The starting design is a nanobody that lies against the strands and loops of an Arthrobacter ATPase, leaning on CDR3 with support from CDR1, CDR2 and the framework. All structures and binding outcomes here are computed, and none comes from an assay.

The target: MSASLFSHAAAPDPDEGTPGAGASVPDVVATRQVPRDPEEAFNGFTDYLHLWWPEDLTDFGEGTHAEFEGGVLTETGPDGEMAVWATVRTREPNTLLELEWVAGQDPRFPTEVRVDFAPAADGSTLVTLRHSGLDRLADAAREYDRLQSEWEQILERYARFMGAR

The starting nanobody: EVQLVESGGGVVQPGGSLRLSCAASGFSIRDYILYWYRQAAGIERELIASINYEDETTYVDSVKGRFTISRDNSENTMYLQMNSLRAEDTGLYYCTALSGSDLLGPGRAYLYWGQGTLVTVSS

Co-folded model of the target and the binder:
Amino acid sequence: MSASLFSHAAAPDPDEGTPGAGASVPDVVATRQVPRDPEEAFNGFTDYLHLWWPEDLTDFGEGTHAEFEGGVLTETGPDGEMAVWATVRTREPNTLLELEWVAGQDPRFPTEVRVDFAPAADGSTLVTLRHSGLDRLADAAREYDRLQSEWEQILERYARFMGAR
Amino acid sequence: EVQLVESGGGVVQPGGSLRLSCAASGFSIRDYILYWYRQAAGIERELIASINYEDETTYVDSVKGRFTISRDNSENTMYLQMNSLRAEDTGLYYCTALSGSDLLGPGRAYLYWGQGTLVTVSS
């Protein structure tokens, strides 16, 4: 169970997809409503990531720790191994997190992850994650399918951590 | 051994200019994404500029039009030209390089950091 799901990316290979089609890969979008105000929702996402992130969706598996520090999202394994998942492009507390995402990819071709925290009328928060720029990935269609499934699992864990049913 | 060493920081009056340098050793900057971060006292570090291996650049809004990131691959050095400096630009400036999987295994990246160079904008 310690296999890393983030180590699947290879160097870019333009052979995927026949040139005549030209279609782009859509963004991955995942949305959850959490029964917390935007400040709690944002802090739960950023300050407590290590408490809810699915352990089997990490580079180092059991005993790993991922956290935001100083504008970088970094995983540290139980033996002190380190891997950068993302750099923080924008941090607007309680509202918006924008990341340059490199986990599981060739880091020369980062993709973008945007997380919006929008207040709802009942005092809850709508949390929307969008992963874009997937055309930059080798085998982008396969990566879209994988990322859609993984982000749904990740956000479900986050939502349950924050008290959603 | 990867090293990044910043230089060029100092004290300058508002409206002034400084040019920061970041000399790299142990790797070629040609193949990396390079960043400048800054950290004001009591505030978390923030990304302010990036340049990729194709010389495409990005800037945070607060520095657009005033700061220019560049590199000289033959000197293995990155630069930050800072013009029209303001008091809020005061802080510790770090250069960084995002390394590929060769150093950490497939699909993994590491962000190398310099020690930082201090920029103080005061009247």

Numbering runs sequentially along each chain, not by an antibody scheme. In CDR3, G107 and A109 make main-chain hydrogen bonds with target G104 and V84, while L98 and A109 rest against target P107. Binder I33 and Y53 cover target R108 to P110, and binder Y35 hydrogen-bonds to target E100. From the framework, R45 and W113 meet target G70 and V72. Each variant is made from, and compared with, the best design so far, its parent.

Binding-wise, the Y35W/S101D/P106S variant is predicted to be severely impaired. It cannot be placed reliably on the target. Of the replaced residues only Y35 has a steady contact, so losing its hydrogen bond to target E100 is a plausible cause, though the other mutations may contribute.

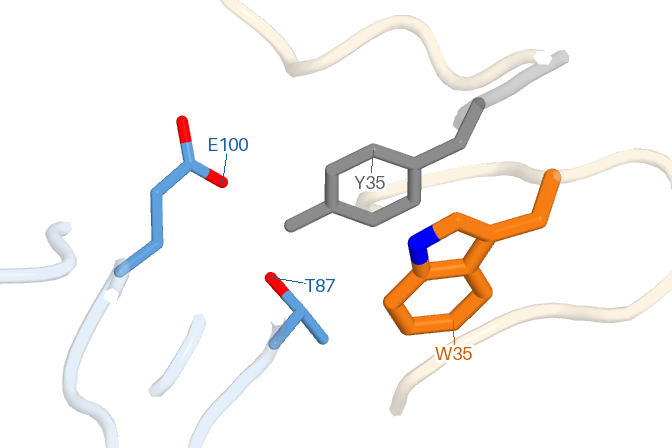
Y35W beside target T87 and E100, with the old side chain gray, the new one orange and target residues blue. Each close-up shows one of several predicted models, with close polar atoms joined by dashes; only those that persist from model to model count as bonds in the text.

Predicted engagement of the target by the L111I variant persists about unchanged. The isoleucine keeps target V72 and adds V84, but binder I33 leaves target R108 and binder R45 loses its hydrogen bond to target G70. The changes may offset each other, and the parent stays.

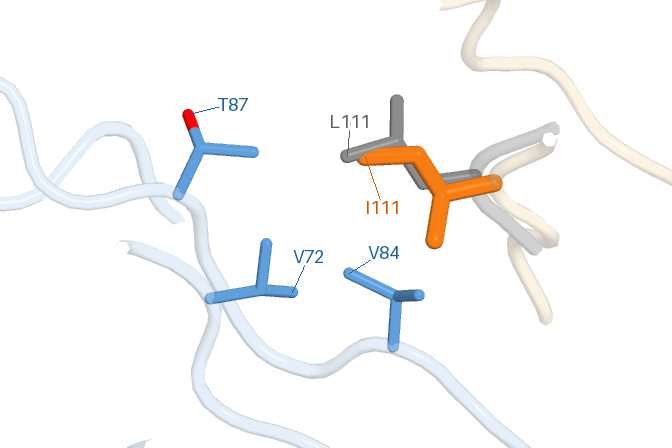
L111I with target V72, V84 and T87.

The effect of R108H on computed binding is roughly neutral. Histidine still lies against target D59 and F60 but lacks arginine's hydrogen bond to the D59 backbone, which suggests that bond is worth little here. The mutation is not kept.

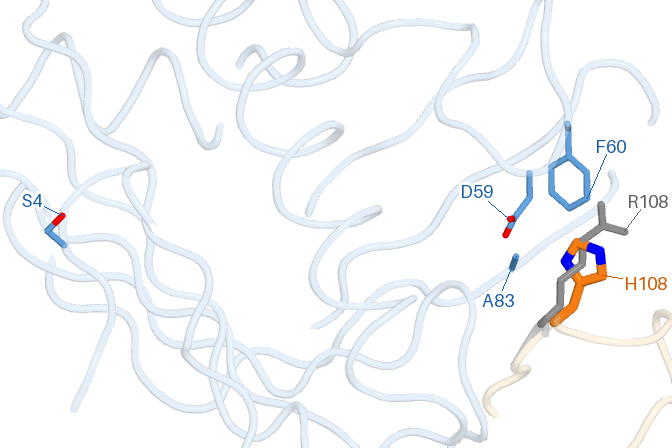
R108H with target S4, D59, F60 and A83.

In modelled binding, the G107W variant is greatly improved. Glycine's main-chain hydrogen bond with target G104 gives way to an indole lying along target Q105, D106 and P107. A broad, flat ring can bury loop surface that glycine leaves open, which probably explains the gain. Elsewhere, binder T58 gains a hydrogen bond to target R89 and binder P106 meets target S4, while binder R108 no longer rests against target D59. This variant becomes the parent.

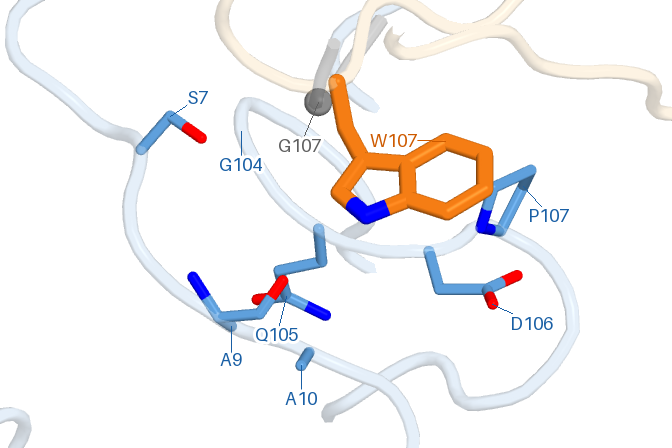
G107W with target G104, Q105, D106 and P107.

Engagement by the E56R/S99M/R108E variant is predicted to wane sharply, and no dependable arrangement of the complex emerges. In the parent, E56 has no steady partner and S99 only grazes target P107, whereas binder R108 contacts target F60 and the D59 backbone. A glutamate there could be repelled by that aspartate, but it is not tested alone.

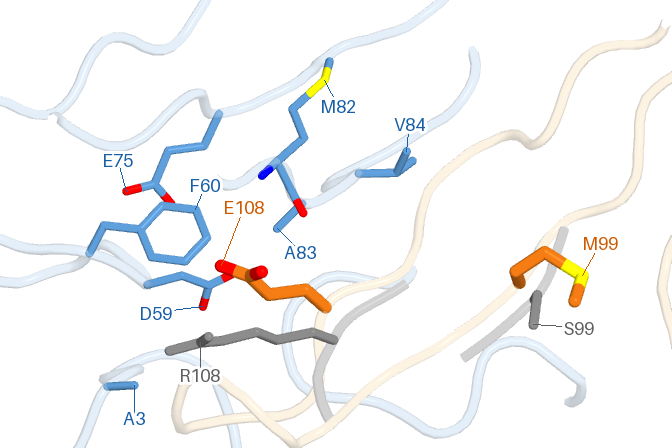
R108E and S99M, laid onto the parent's pose, with target D59, F60, M82, A83 and V84.

The expected effect of S50I/S99I/L111I on binding is negative. Binder position 50 trades a glancing contact with target R89 for one with E100, position 99 still just brushes target P107, and I111 touches target V72 and V84, as this parent's leucine does. Binder T58 and P106 lose their close fit against target R89 and S4, perhaps because bulkier replacements for the serines shift their surroundings.

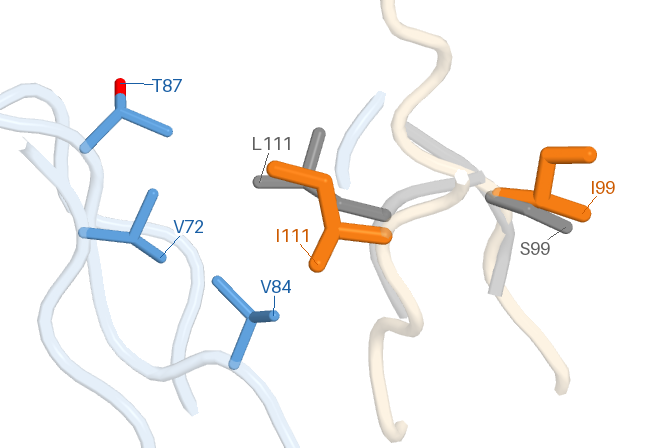
L111I and S99I with target V72, V84 and T87.

Binding-wise, the Y35T/Y53Q/G100M variant is heavily impaired in the prediction, which leaves its placement uncertain. Threonine is probably too short to reach target E100, and glutamine removes the ring that lay against target R108 and F109. Methionine also adds bulk where glycine skimmed target P107, so the blame cannot be divided.

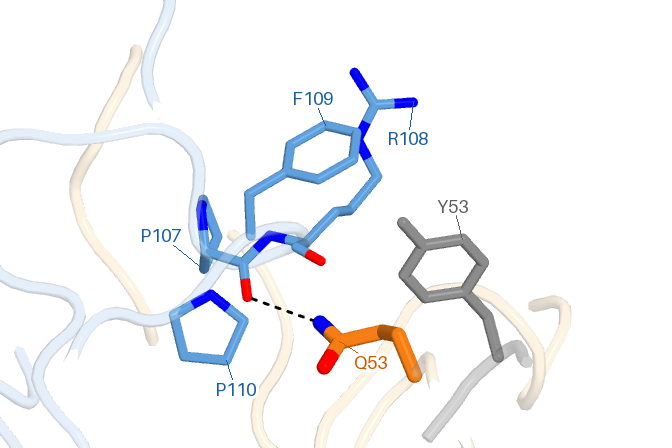
Y53Q with target P107, R108, F109 and P110.

Computed engagement by the S99V/P106T/L111Q variant falls steeply. Binder T106 exchanges target S4 for S7 and H8, hydrogen-bonding to the S7 backbone. However, V99 has no steady contact, Q111 keeps target V72 but loses V84, and binder T58 lets go of target R89. A polar amide is likely a poor match for those valines, although it may not account for the whole loss.

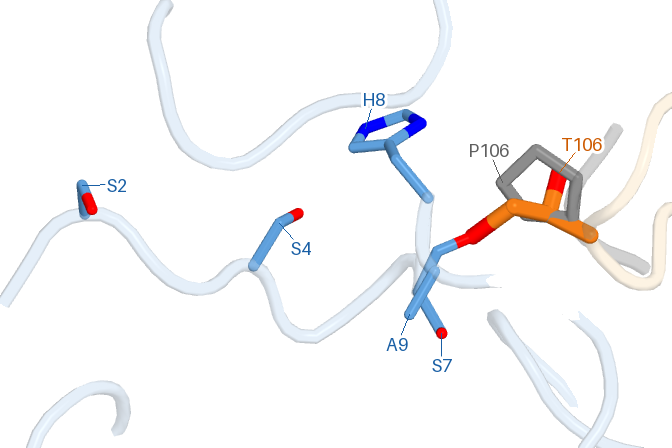
P106T with target S4, S7 and H8.

The effect of Y53H/T58K/L111I on predicted binding is positive. Histidine keeps tyrosine's contacts with target R108 and F109, and I111 holds target V84 while leaving V72. Lysine gives up threonine's hydrogen bond to target R89 but still lies along it, and forms salt bridges with target E100 and E112. Binder Y35, Y37 and A109 settle against target T87, G71 and V84, while binder P106 leaves target S4. Charge pairing is the most tempting explanation, though K58 is not isolated. All three mutations pass into the new parent, alongside W107.

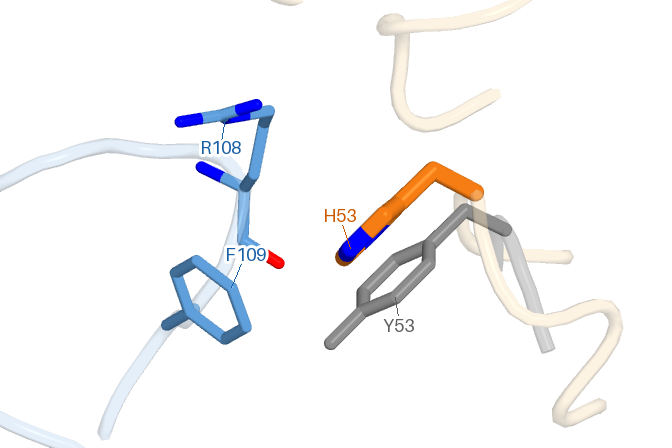
Y53H with target R108 and F109.

As modelled, binding of the R30S/E54R/G100P variant is impaired. Binder position 30 remains without a steady partner and position 100 still skims target P107, while R54 newly reaches target F109 and the G17 backbone. Binder L98 and Y110 also gain target V84 and M82. These additions apparently fail to repay the loss of the Y35 hydrogen bond to target E100 and of A109's fit against target V84 and V102.

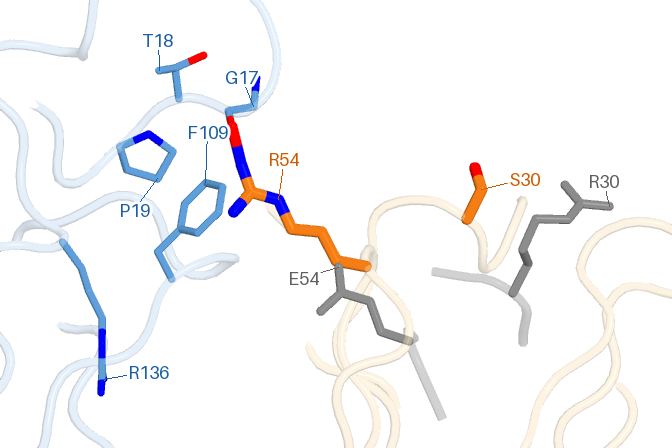
E54R and R30S with target G17, T18, P19, F109 and R136.

Engagement by the H53F/K58E/W107Y variant is expected to weaken greatly. Phenylalanine retains target R108 and F109, and tyrosine covers target Q105 to P107 but misses G104, which this parent's tryptophan reaches. Binder E58 pairs with target R89, but forfeits lysine's salt bridges and puts a negative charge near target E100, a likely penalty. Binder A109 also slips from target V84 and V102, while L98 picks up that same V84.

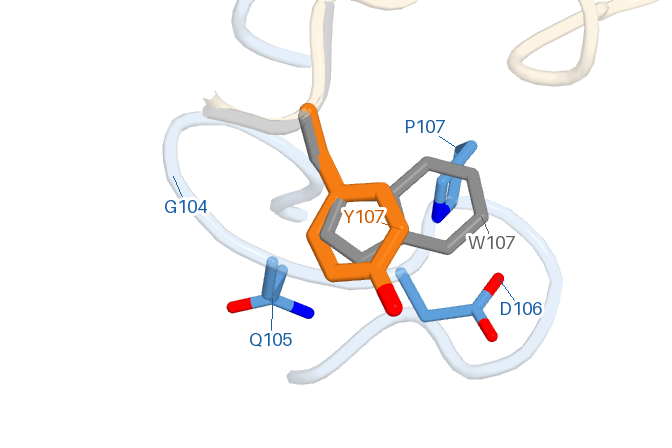
W107Y with target G104, Q105, D106 and P107.

The computed effect of H53F/S99E/Y110S on binding is negative. The mutated sites hardly explain it: F53 keeps target R108 and F109, and positions 99 and 110 remain on the fringes of target P107 and V84. The damage may be indirect, since binder Y35 loses its bond to target E100 and binder A109 its fit against target V84 and V102, even as binder L98 gains target V84.

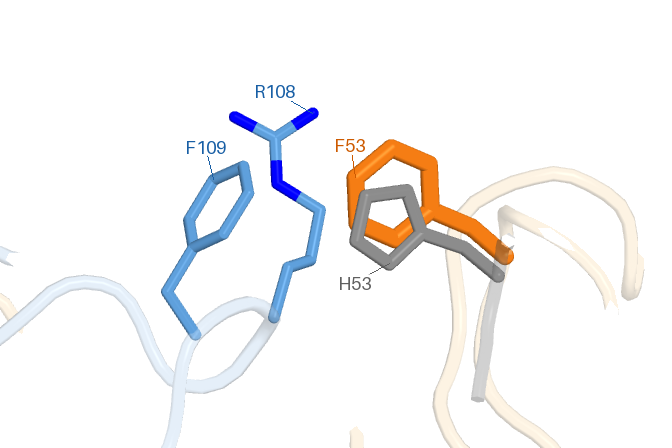
H53F with target R108 and F109.

Binding-wise, the H53W/W107Y/A109M variant is predicted to be badly impaired, with no trustworthy placement. The parent's A109 sits among target V84, V102 and P107, where methionine may not fit. The larger ring facing target R108 and F109, or the smaller one along target G104 to P107, could also be responsible.

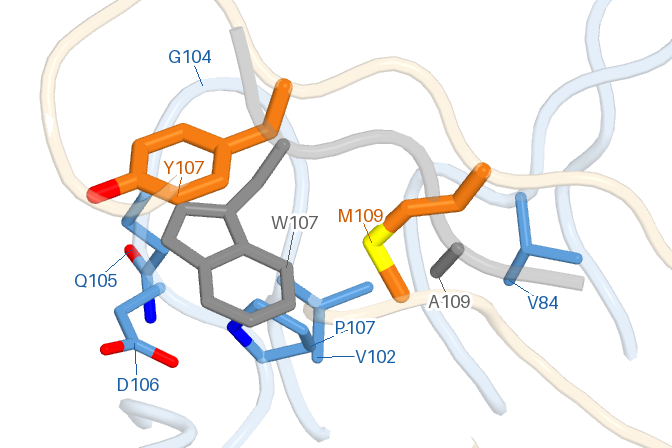
W107Y and A109M with target V84, V102 and G104 to P107.

Modelled engagement by the S101Y variant wanes. Neither serine nor tyrosine makes a steady target contact, so the contacts leave this unexplained. An effect on the shape of CDR3 is possible.

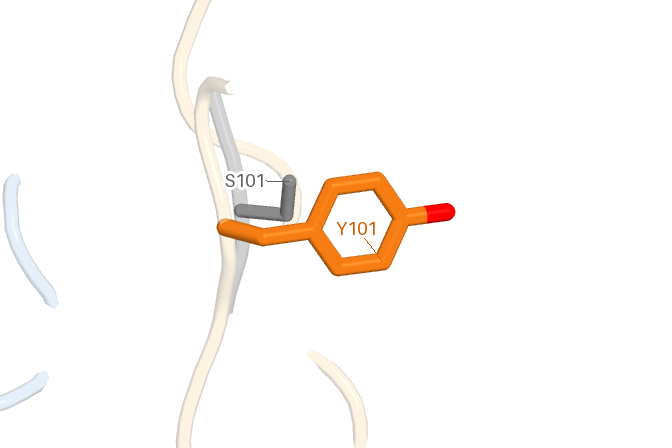
S101Y, with no target residue near enough to draw.

The effect of Y35S/L98F/W107K on predicted binding is strongly negative, and the model finds no convincing way to seat it. The mutations remove the tyrosine that meets target T87 and E100, enlarge the residue against target P107, and take the indole off target G104 to P107. Any of these could be costly.

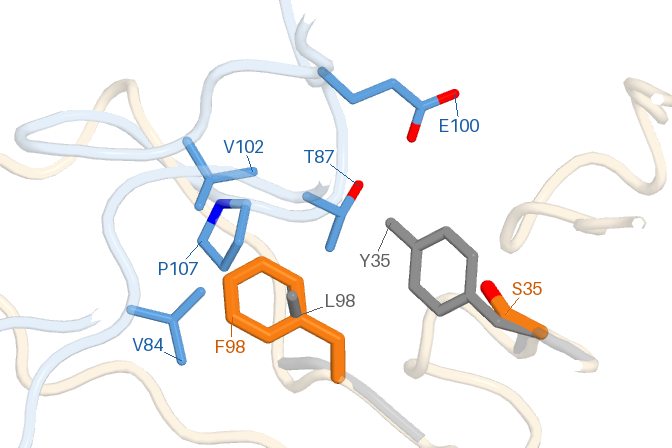
L98F and Y35S, laid onto the parent's pose, with target V84, T87, E100, V102 and P107.

In computed binding, the K58R/L98M/W107N variant is severely impaired. Arginine keeps the salt bridge to target E112, loses that to E100, and brings its charge close to target R89. Methionine moves from target P107 to V84, T87 and V102, and asparagine touches target A11, G104 and Q105 but abandons D106 and P107. Binder Y110 gains target M82 as binder A109 loosens against target V84. Uncovering the target's proline and spoiling the charge pairing may both contribute.

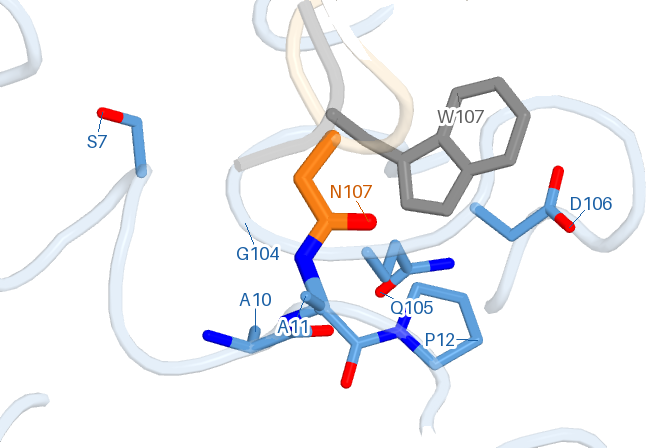
W107N with target A11, G104, Q105 and D106.

The best design overall carries Y53H, T58K, G107W and L111I. It is predicted to bind far better than the start, and its interface is modelled with confidence.

Its sequence: EVQLVESGGGVVQPGGSLRLSCAASGFSIRDYILYWYRQAAGIERELIASINHEDETKYVDSVKGRFTISRDNSENTMYLQMNSLRAEDTGLYYCTALSGSDLLGPWRAYIYWGQGTLVTVSS

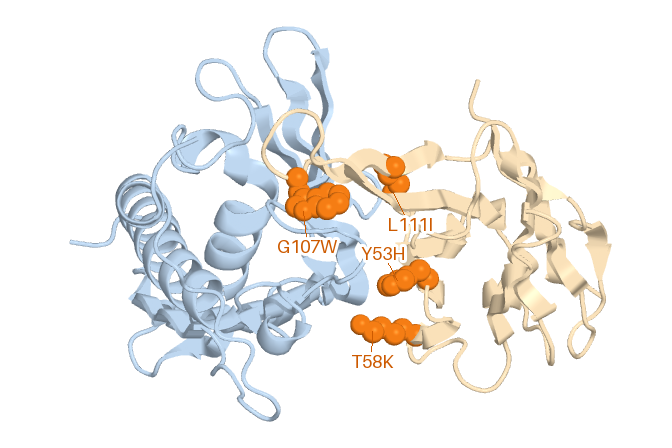
The whole final complex, with the target pale blue, the binder pale orange and the side chains that differ from the start as orange spheres.

The predictions favor, most clearly, a broad aromatic side chain at binder position 107, where tryptophan covers target G104 to P107 and gives the only gain traced to a single mutation. Around it they favor leucine at 98 against target P107, a small alanine at 109 with its backbone bonded to target V84, and leucine or isoleucine at 111 by the target's valines. On the polar side, the favored binder has tyrosine at 35 for target E100 and lysine at 58 for target E100 and E112. A modest ring at 53, such as histidine or tyrosine, suits target R108 and F109, and binder I33, Y37, R45, L47, R108 and W113 complete the surface.

The warnings come mostly from combined mutations, so they are less certain. The predictions disfavor acidic residues at binder positions 58 and 108, replacing Y35, shrinking W107, adding bulk at 109 and making 111 polar. Tyrosine at 101 is disfavored even alone. New contacts at the rim, such as those with the target's N-terminal stretch, do not appear to make up for disturbing the center of the interface.